# Reshaping a nanobody against an Actinomycetes PIN domain protein

A tyrosine stands out on one helix of the target, a PIN domain-containing protein from Actinomycetes, offering a binder both an aromatic ring to lean on and a hydroxyl for hydrogen bonding.

Target sequence: MPEPLVYVDSDIFLNVIKKEKGLWPNSYKVLRAAYRGDIQIVASTLLLVELNGRKGDVDASERDRIVEEYLERLEIQWVEVDLLVAREVRQLADKYKLRGPDATHLATAVRTKADYFFSRDKAFPYGTTVGITHVTNPREVWDPTTDDAEIDVQAAAEVGPA

Starting nanobody: EVQLVESGGGLVKPGGSLRLSCAASGFTISRATMFWFRQAPGKEREFVSAIEIFGLLQYADSVKGRFTISRDNAKNSLYLQMNSLRAEDTAVYYCVTLPYHRRSKSVYWGQGTLVTVSS

Backbone model:
Amino acid sequence: MPEPLVYVDSDIFLNVIKKEKGLWPNSYKVLRAAYRGDIQIVASTLLLVELNGRKGDVDASERDRIVEEYLERLEIQWVEVDLLVAREVRQLADKYKLRGPDATHLATAVRTKADYFFSRDKAFPYGTTVGITHVTNPREVWDPTTDDAEIDVQAAAEVGPA
Amino acid sequence: EVQLVESGGGLVKPGGSLRLSCAASGFTISRATMFWFRQAPGKEREFVSAIEIFGLLQYADSVKGRFTISRDNAKNSLYLQMNSLRAEDTAVYYCVTLPYHRRSKSVYWGQGTLVTVSS
Repeated sequence: MPEPLVYVDSDIFLNVIKKEKGLWPNSYKVLRAAYRGDIQIVASTLLLVELNGRKGDVDASERDRIVEEYLERLEIQWVEVDLLVAREVRQLADKYKLRGPDATHLATAVRTKADYFFSRDKAFPYGTTVGITHVTNPREVWDPTTDDAEIDVQAAAEVGPA
Repeated sequence: EVQLVESGGGLVKPGGSLRLSCAASGFTISRATMFWFRQAPGKEREFVSAIEIFGLLQYADSVKGRFTISRDNAKNSLYLQMNSLRAEDTAVYYCVTLPYHRRSKSVYWGQGTLVTVSS
């Protein structure tokens, strides 16, 4: 089976960097799974526009950490905001009462046929499927009781010294 | 070419402390999960500690509270601070890297540094 496609926005990185209580361990598990290749992260180039423009309370130091420590270290499937995505924004924004940037993220996930759309913004229609995309939180992809770090330990031990 | 060079091993009395170093070259240490493993004479190698690519730390139960893993990205180096050493900590200690290509299973091991804990 191919890896699940998991759409993310900038919140997943901010959760980890700011150690957002109650949220950062699950966000970290998503990033670790992507690092291991257990999932494929999909993101819109809008994410880069938002980071570079320092949307919200992201300062330059936090932006640089996200880029250098996460985005450059992960294999991310980047999707441009093309005309087809932009046209779908209108329908999704109207249907789910989303502002343009949020609707752009959702449209991108739906158009790329992402299996999951992860965001903590309550504006999104959690628990629903849009197209084939399940709008949910990170816990539904992994059982949080599994210690994913032991998988890396076992992989290292199995190879051994030459 | 990936290289890992451990140093800092030696002879120490029980209850003592040692700090191991691992100088990495051929890759950026912050882009890999880094491990310490050890192998005592006549035993299978065992996991000691890890620092994951995004900073989470892991320790074997036998060393929790006594050993501390850290890294210095500017020096491209990994460290293991070992306190309250015991005879059963006697082993060759290896620095191990798993670069960000997890599915490739490209795992690299250092040559090891000997730690002897004896009276």

That residue is target Tyr35, and all three of the nanobody's binding loops (CDRs) reach it. Numbering is sequential along each chain, without an antibody scheme. Each round alters the parent sequence, meaning the best design so far. All structures and shifts in binding here come from a computer model's assessment of predicted interfaces, and none is measured.

## Round 1: L56G + Q58H

The binder is modified through L56G + Q58H, and its predicted affinity falls sharply. In the parent's CDR2, Leu56 rests against target Tyr28, while Gln58 only grazes target Arg32 and Ala149. The variant cannot be placed reliably on the target. Losing the leucine side chain is a plausible cause, but this pair does not separate the two changes.

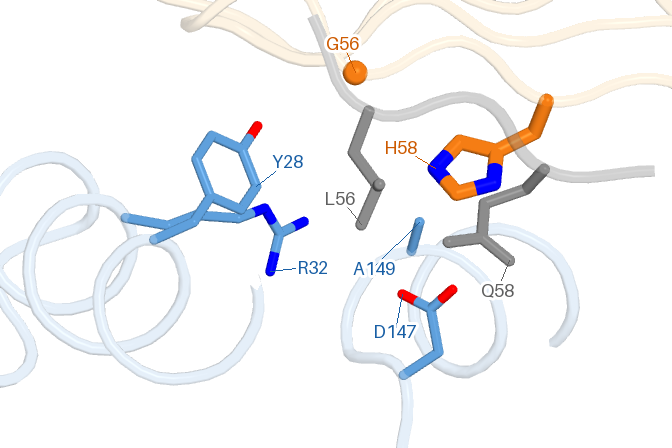
L56G + Q58H, with old side chains in gray, new ones in orange, and target Tyr28, Arg32, Asp147 and Ala149 in blue. In every panel, a dashed line is a polar contact in that particular model; the text counts only contacts that most of the models share.

## Round 2: L56G

The L56G variant is predicted to bind the target far worse. Again no dependable pose emerges, so glycine alone is enough to do the damage. It probably leaves the ring of target Tyr28 less covered, and it may also loosen CDR2. Leu56 stays in the binder.

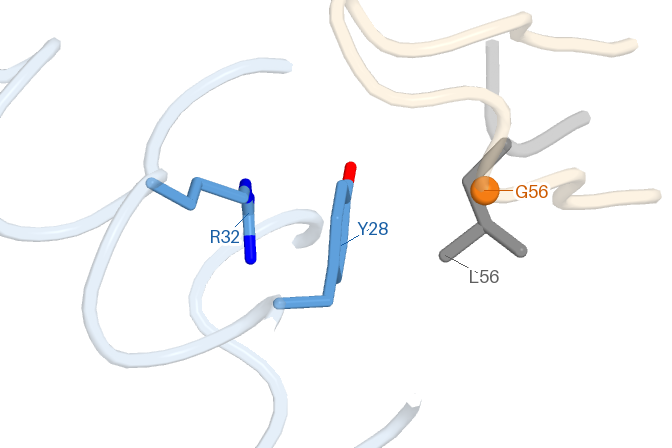
L56G beside target Tyr28 and Arg32.

## Round 3: S104I

If S104I is made, the binder is expected to bind better. Neither serine nor isoleucine at this CDR3 position keeps a lasting contact with the target, so the contacts do not explain the gain. S104I joins the parent sequence.

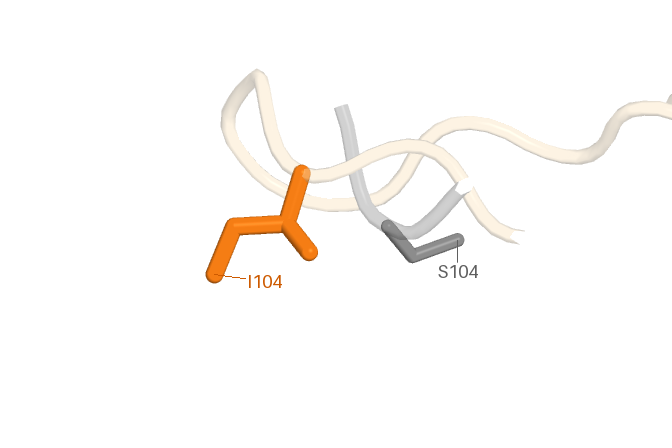
S104I, with no target residue near enough to be drawn.

## Round 4: R31K + I53V

With R31K + I53V, modelled affinity rises. In CDR1, Arg31 hydrogen bonds to the backbone of target Glu72, whereas Lys31 bonds through its own backbone to target Tyr35 and lies against target Arg73. In CDR2, the smaller Val53 preserves isoleucine's packing against Tyr35 and Arg73, along with the backbone bond to Arg73.

Next door, binder Phe54 leaves Tyr35, meets Arg73 and gains a backbone hydrogen bond to target Tyr70. The loops may settle more comfortably, though neither change can be credited alone. Both are carried forward.

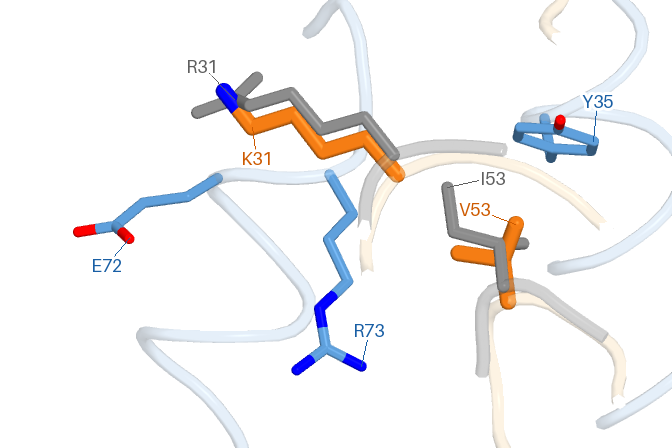
R31K + I53V with target Tyr35, Glu72 and Arg73.

## Round 5: F54W + L56E

The F54W + L56E variant binds far worse, according to the prediction. Binder Phe54 sits in a largely hydrophobic patch formed by target Tyr28, Leu31, Tyr70, Arg73 and Leu74. Trp54 keeps these neighbours, adds target Tyr35 and bonds to the backbone of target Glu69. Glu56 lies against target Trp24 and Tyr28, as leucine does, and forms a salt bridge with target Lys19.

These added contacts do not account for the loss. The larger ring may crowd the patch, or the carboxylate may pay for shedding water beside aromatic rings. Neither change is kept.

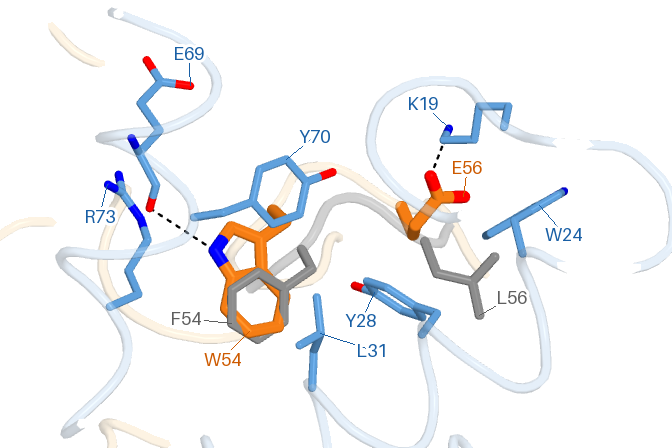
F54W + L56E among target Lys19, Trp24, Tyr28, Leu31, Glu69, Tyr70 and Arg73.

## Round 6: L98D

If L98D is made, computed binding weakens. Leu98 in CDR3 presses against target Asp152 and makes a backbone hydrogen bond to target Tyr35, while Asp98 merely brushes Tyr35. Binder Lys31 also loses its bond to that tyrosine, although binder His101 gains one to its backbone. A likely reason for the decline is repulsion between the new carboxylate and Asp152. The parent keeps leucine.

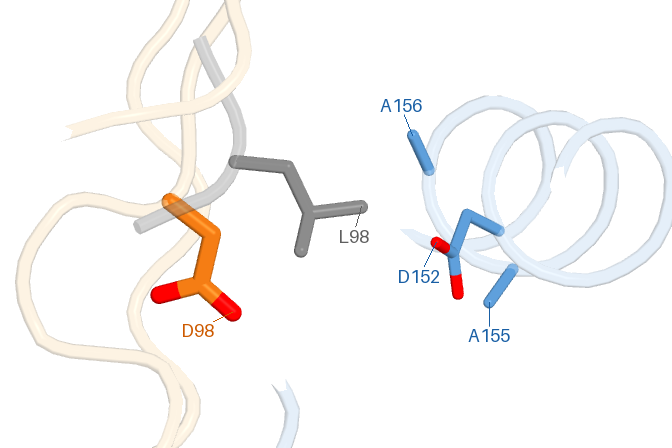
L98D near target Asp152, Ala155 and Ala156.

## Round 7: F54H

The change is F54H, and predicted affinity drops steeply. The model finds no trustworthy pose, so the new contacts are unknown. Histidine is aromatic but smaller and more polar than phenylalanine, which probably makes it a poor partner for target Leu31, Leu74 and the surrounding tyrosines. Binder Phe54 remains.

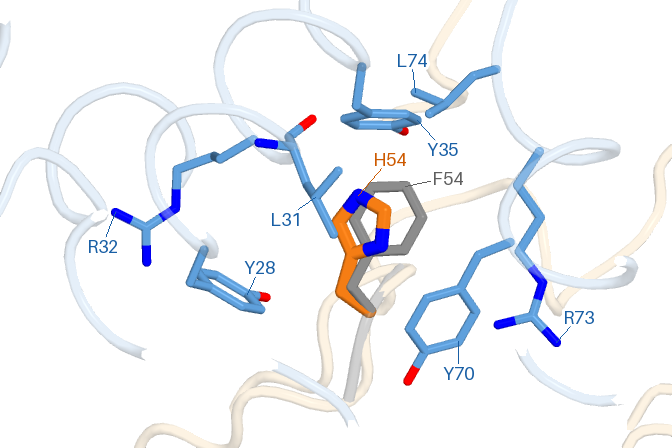
F54H laid onto the parent's pose, with target Tyr28, Leu31, Arg32, Tyr35, Tyr70, Arg73 and Leu74.

## Round 8: Y100F + V107P

The Y100F + V107P variant is expected to bind worse. In CDR3, Phe100 still lies against target Tyr35, Arg36 and Asp152, but it lacks the hydroxyl of Tyr100, and the hydrogen bond to Asp152 disappears. Pro107 covers target Ala156 and Val159 just as valine does. The missing bond could be responsible, as could proline's constraint on the backbone. The pair is set aside.

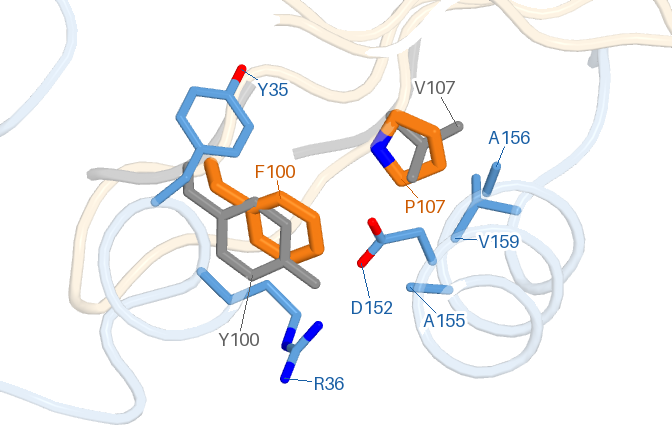
Y100F + V107P with target Tyr35, Arg36, Asp152, Ala155, Ala156 and Val159.

## Round 9: S30G + E52D

If S30G + E52D is made, the binder is predicted to bind far worse. Glu52 in CDR2 hydrogen bonds to target Tyr28 and forms a salt bridge with target Arg32. Asp52 holds on to Tyr28 and touches target Ile151, but the bridge is gone. In CDR1, Gly30 makes a backbone bond to target Arg73, which Ser30 only skims. The lost bridge is the likelier cause, although the changes come together. The parent is unaltered.

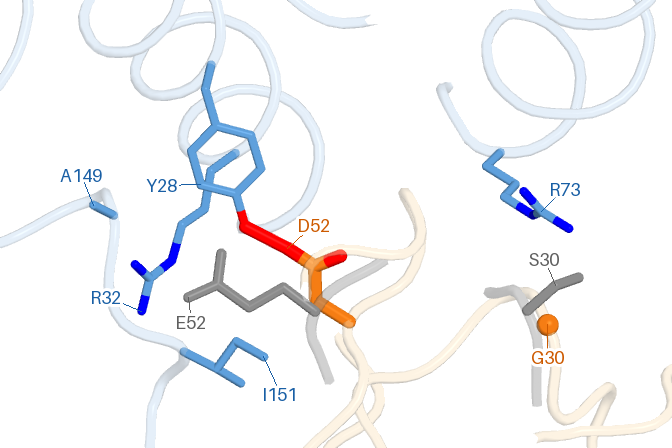
S30G + E52D with target Tyr28, Arg32, Arg73, Ala149 and Ile151.

## Round 10: Y100W

The binder is altered through Y100W, and its computed affinity falls. Trp100 lies against target Tyr35 and Arg36 and adds a backbone bond to Tyr35, but gives up both the packing and the hydrogen bond with target Asp152. Both replacements for binder Tyr100 lose that bond, suggesting that a well-placed hydroxyl matters more than ring area. Tyrosine is retained.

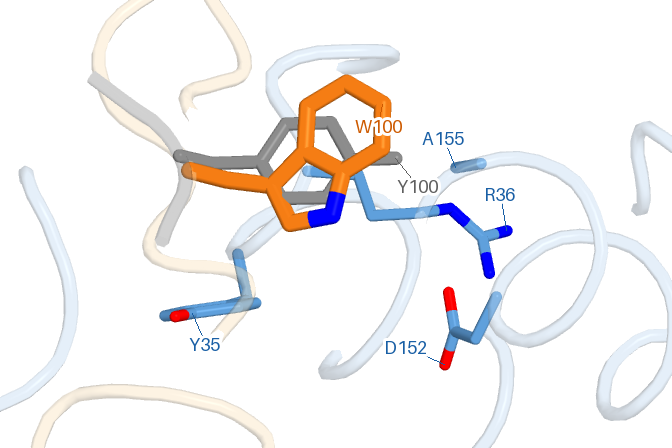
Y100W beside target Tyr35, Arg36, Asp152 and Ala155.

## Round 11: E52D

The E52D variant is modelled as binding far worse. It has no reliable pose, and it shows that this change is damaging without S30G. Aspartate carries the same charge as glutamate but is one methylene shorter, so the reach to target Arg32 appears to be what counts. Binder Glu52 stays.

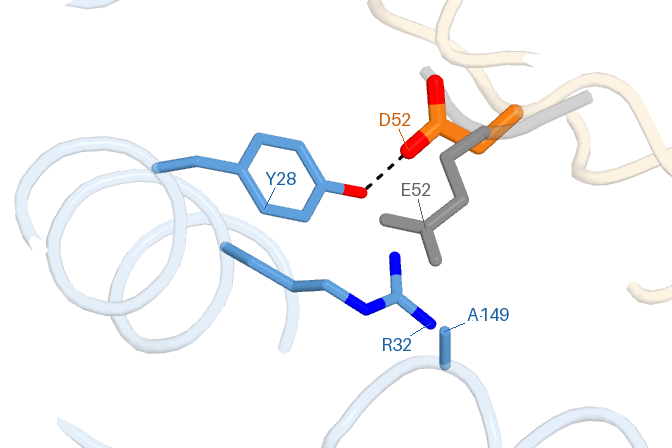
E52D near target Tyr28, Arg32 and Ala149.

## Round 12: P99T

If P99T is made, predicted binding improves. Proline and threonine alike make only glancing contact with target Tyr35, and the differences lie elsewhere. Binder Ser30 gains a backbone bond to target Arg73, and binder Trp109 reaches target Val159. Binder Phe54 returns to Tyr35, giving up its contact with Arg73 and its backbone bond to target Tyr70. Removing proline's rigid ring may let CDR3 relax and the binder seat itself differently. P99T enters the parent sequence.

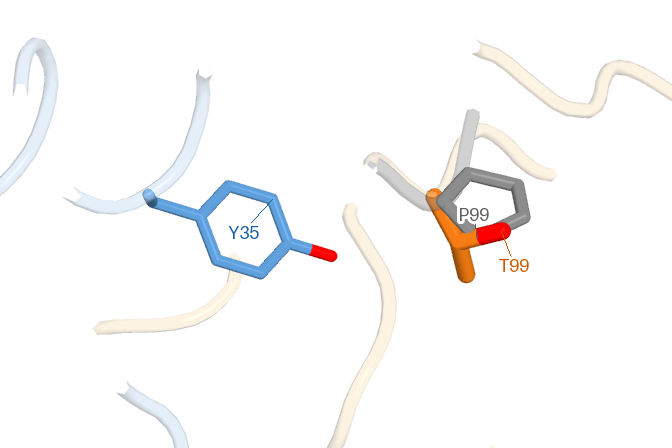
P99T next to target Tyr35.

## Round 13: F35V

With F35V, modelled affinity falls a long way. Binder Phe35 in CDR1 spans target Asp152, Val153 and Ala156 on the helix near the target's C terminus. Val35 makes no persistent contact, and binder Trp109 slips off target Val159. Valine is hydrophobic too, but seemingly too short to reach this helix. The change is dropped.

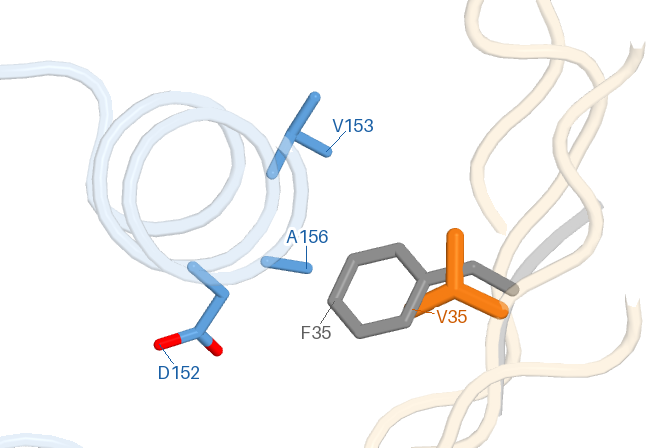
F35V facing target Asp152, Val153 and Ala156.

## Round 14: F54V + H101T

The F54V + H101T variant is predicted to bind much more weakly. Val54 keeps target Tyr28 and Tyr70 but loses Leu31, Tyr35 and Leu74, instead touching target Val16 and making a backbone bond to target Lys19. In CDR3, His101 hydrogen bonds to target Glu75, whereas Thr101 only grazes target Arg73. Binder Ser30 and Val53 also lose their backbone bonds to Arg73.

An underfilled patch may let CDR2 drift, but either change could contribute. Neither is adopted.

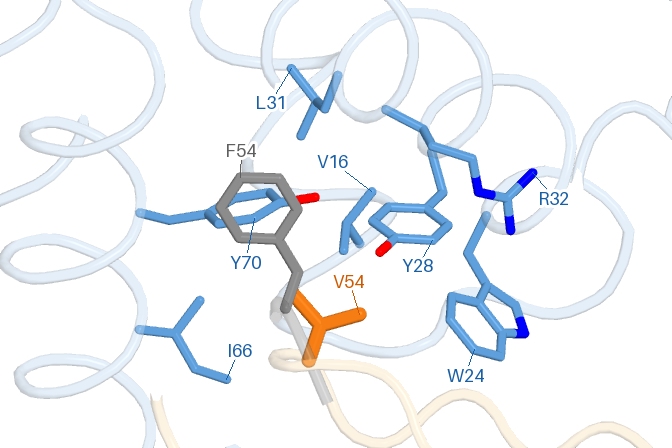
F54V among target Val16, Trp24, Tyr28, Leu31, Arg32, Ile66 and Tyr70.

## Round 15: T99R

If T99R is made, the binder is expected to bind about equally well. Arg99, like Thr99, scarcely meets target Tyr35. That such different side chains perform alike suggests the earlier gain comes from removing proline. The parent sequence keeps threonine.

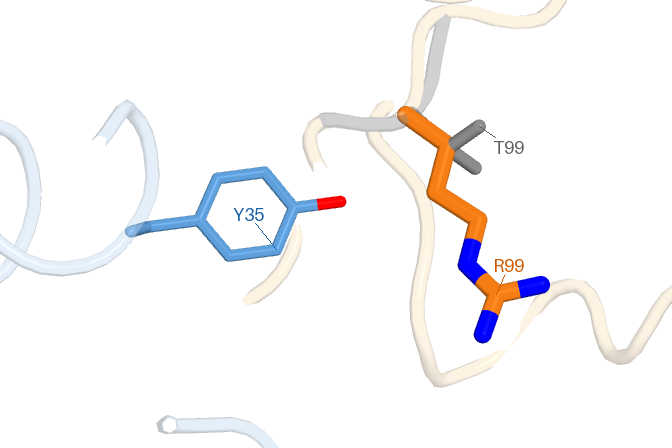
T99R next to target Tyr35.

## The resulting design

The best design carries R31K + I53V + P99T + S104I and is predicted to bind far better than the start, with a confidently modelled interface.

Final sequence: EVQLVESGGGLVKPGGSLRLSCAASGFTISKATMFWFRQAPGKEREFVSAIEVFGLLQYADSVKGRFTISRDNAKNSLYLQMNSLRAEDTAVYYCVTLTYHRRIKSVYWGQGTLVTVSS

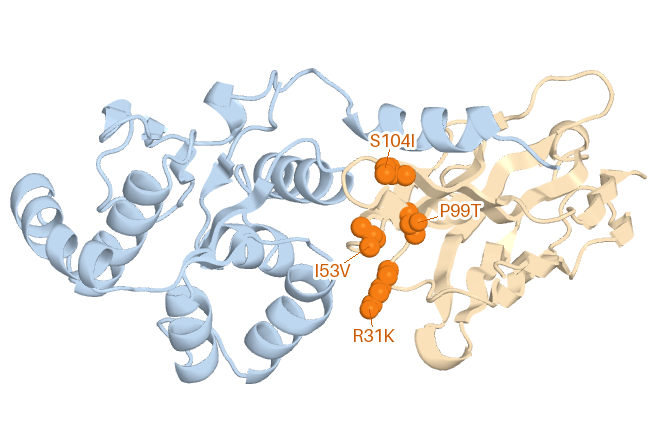
The whole final complex, with the target in pale blue, the binder in pale orange and side chains that differ from the start as orange spheres.

## What this target wants from a binder

In CDR2, the predictions favor phenylalanine at 54 for the patch around target Leu31, Tyr70 and Leu74, leucine at 56 against target Trp24 and Tyr28, and glutamate at 52, long enough to pair with target Arg32.

Along the target helix bearing Asp152 and Ala156, they favor a large hydrophobic ring at binder position 35, leucine at 98, and tyrosine at 100 to hydrogen bond with Asp152. Binder Val107 and framework residues Phe37, Phe47 and Trp109 extend this surface. The model also prefers Lys31 with Val53 as a pair, isoleucine at 104, and threonine or arginine over proline at 99.

The predictions argue against shortening binder side chains at 35, 52 or 56, placing a polar ring at 54, bringing an acid to 98, or giving up the hydroxyl at 100.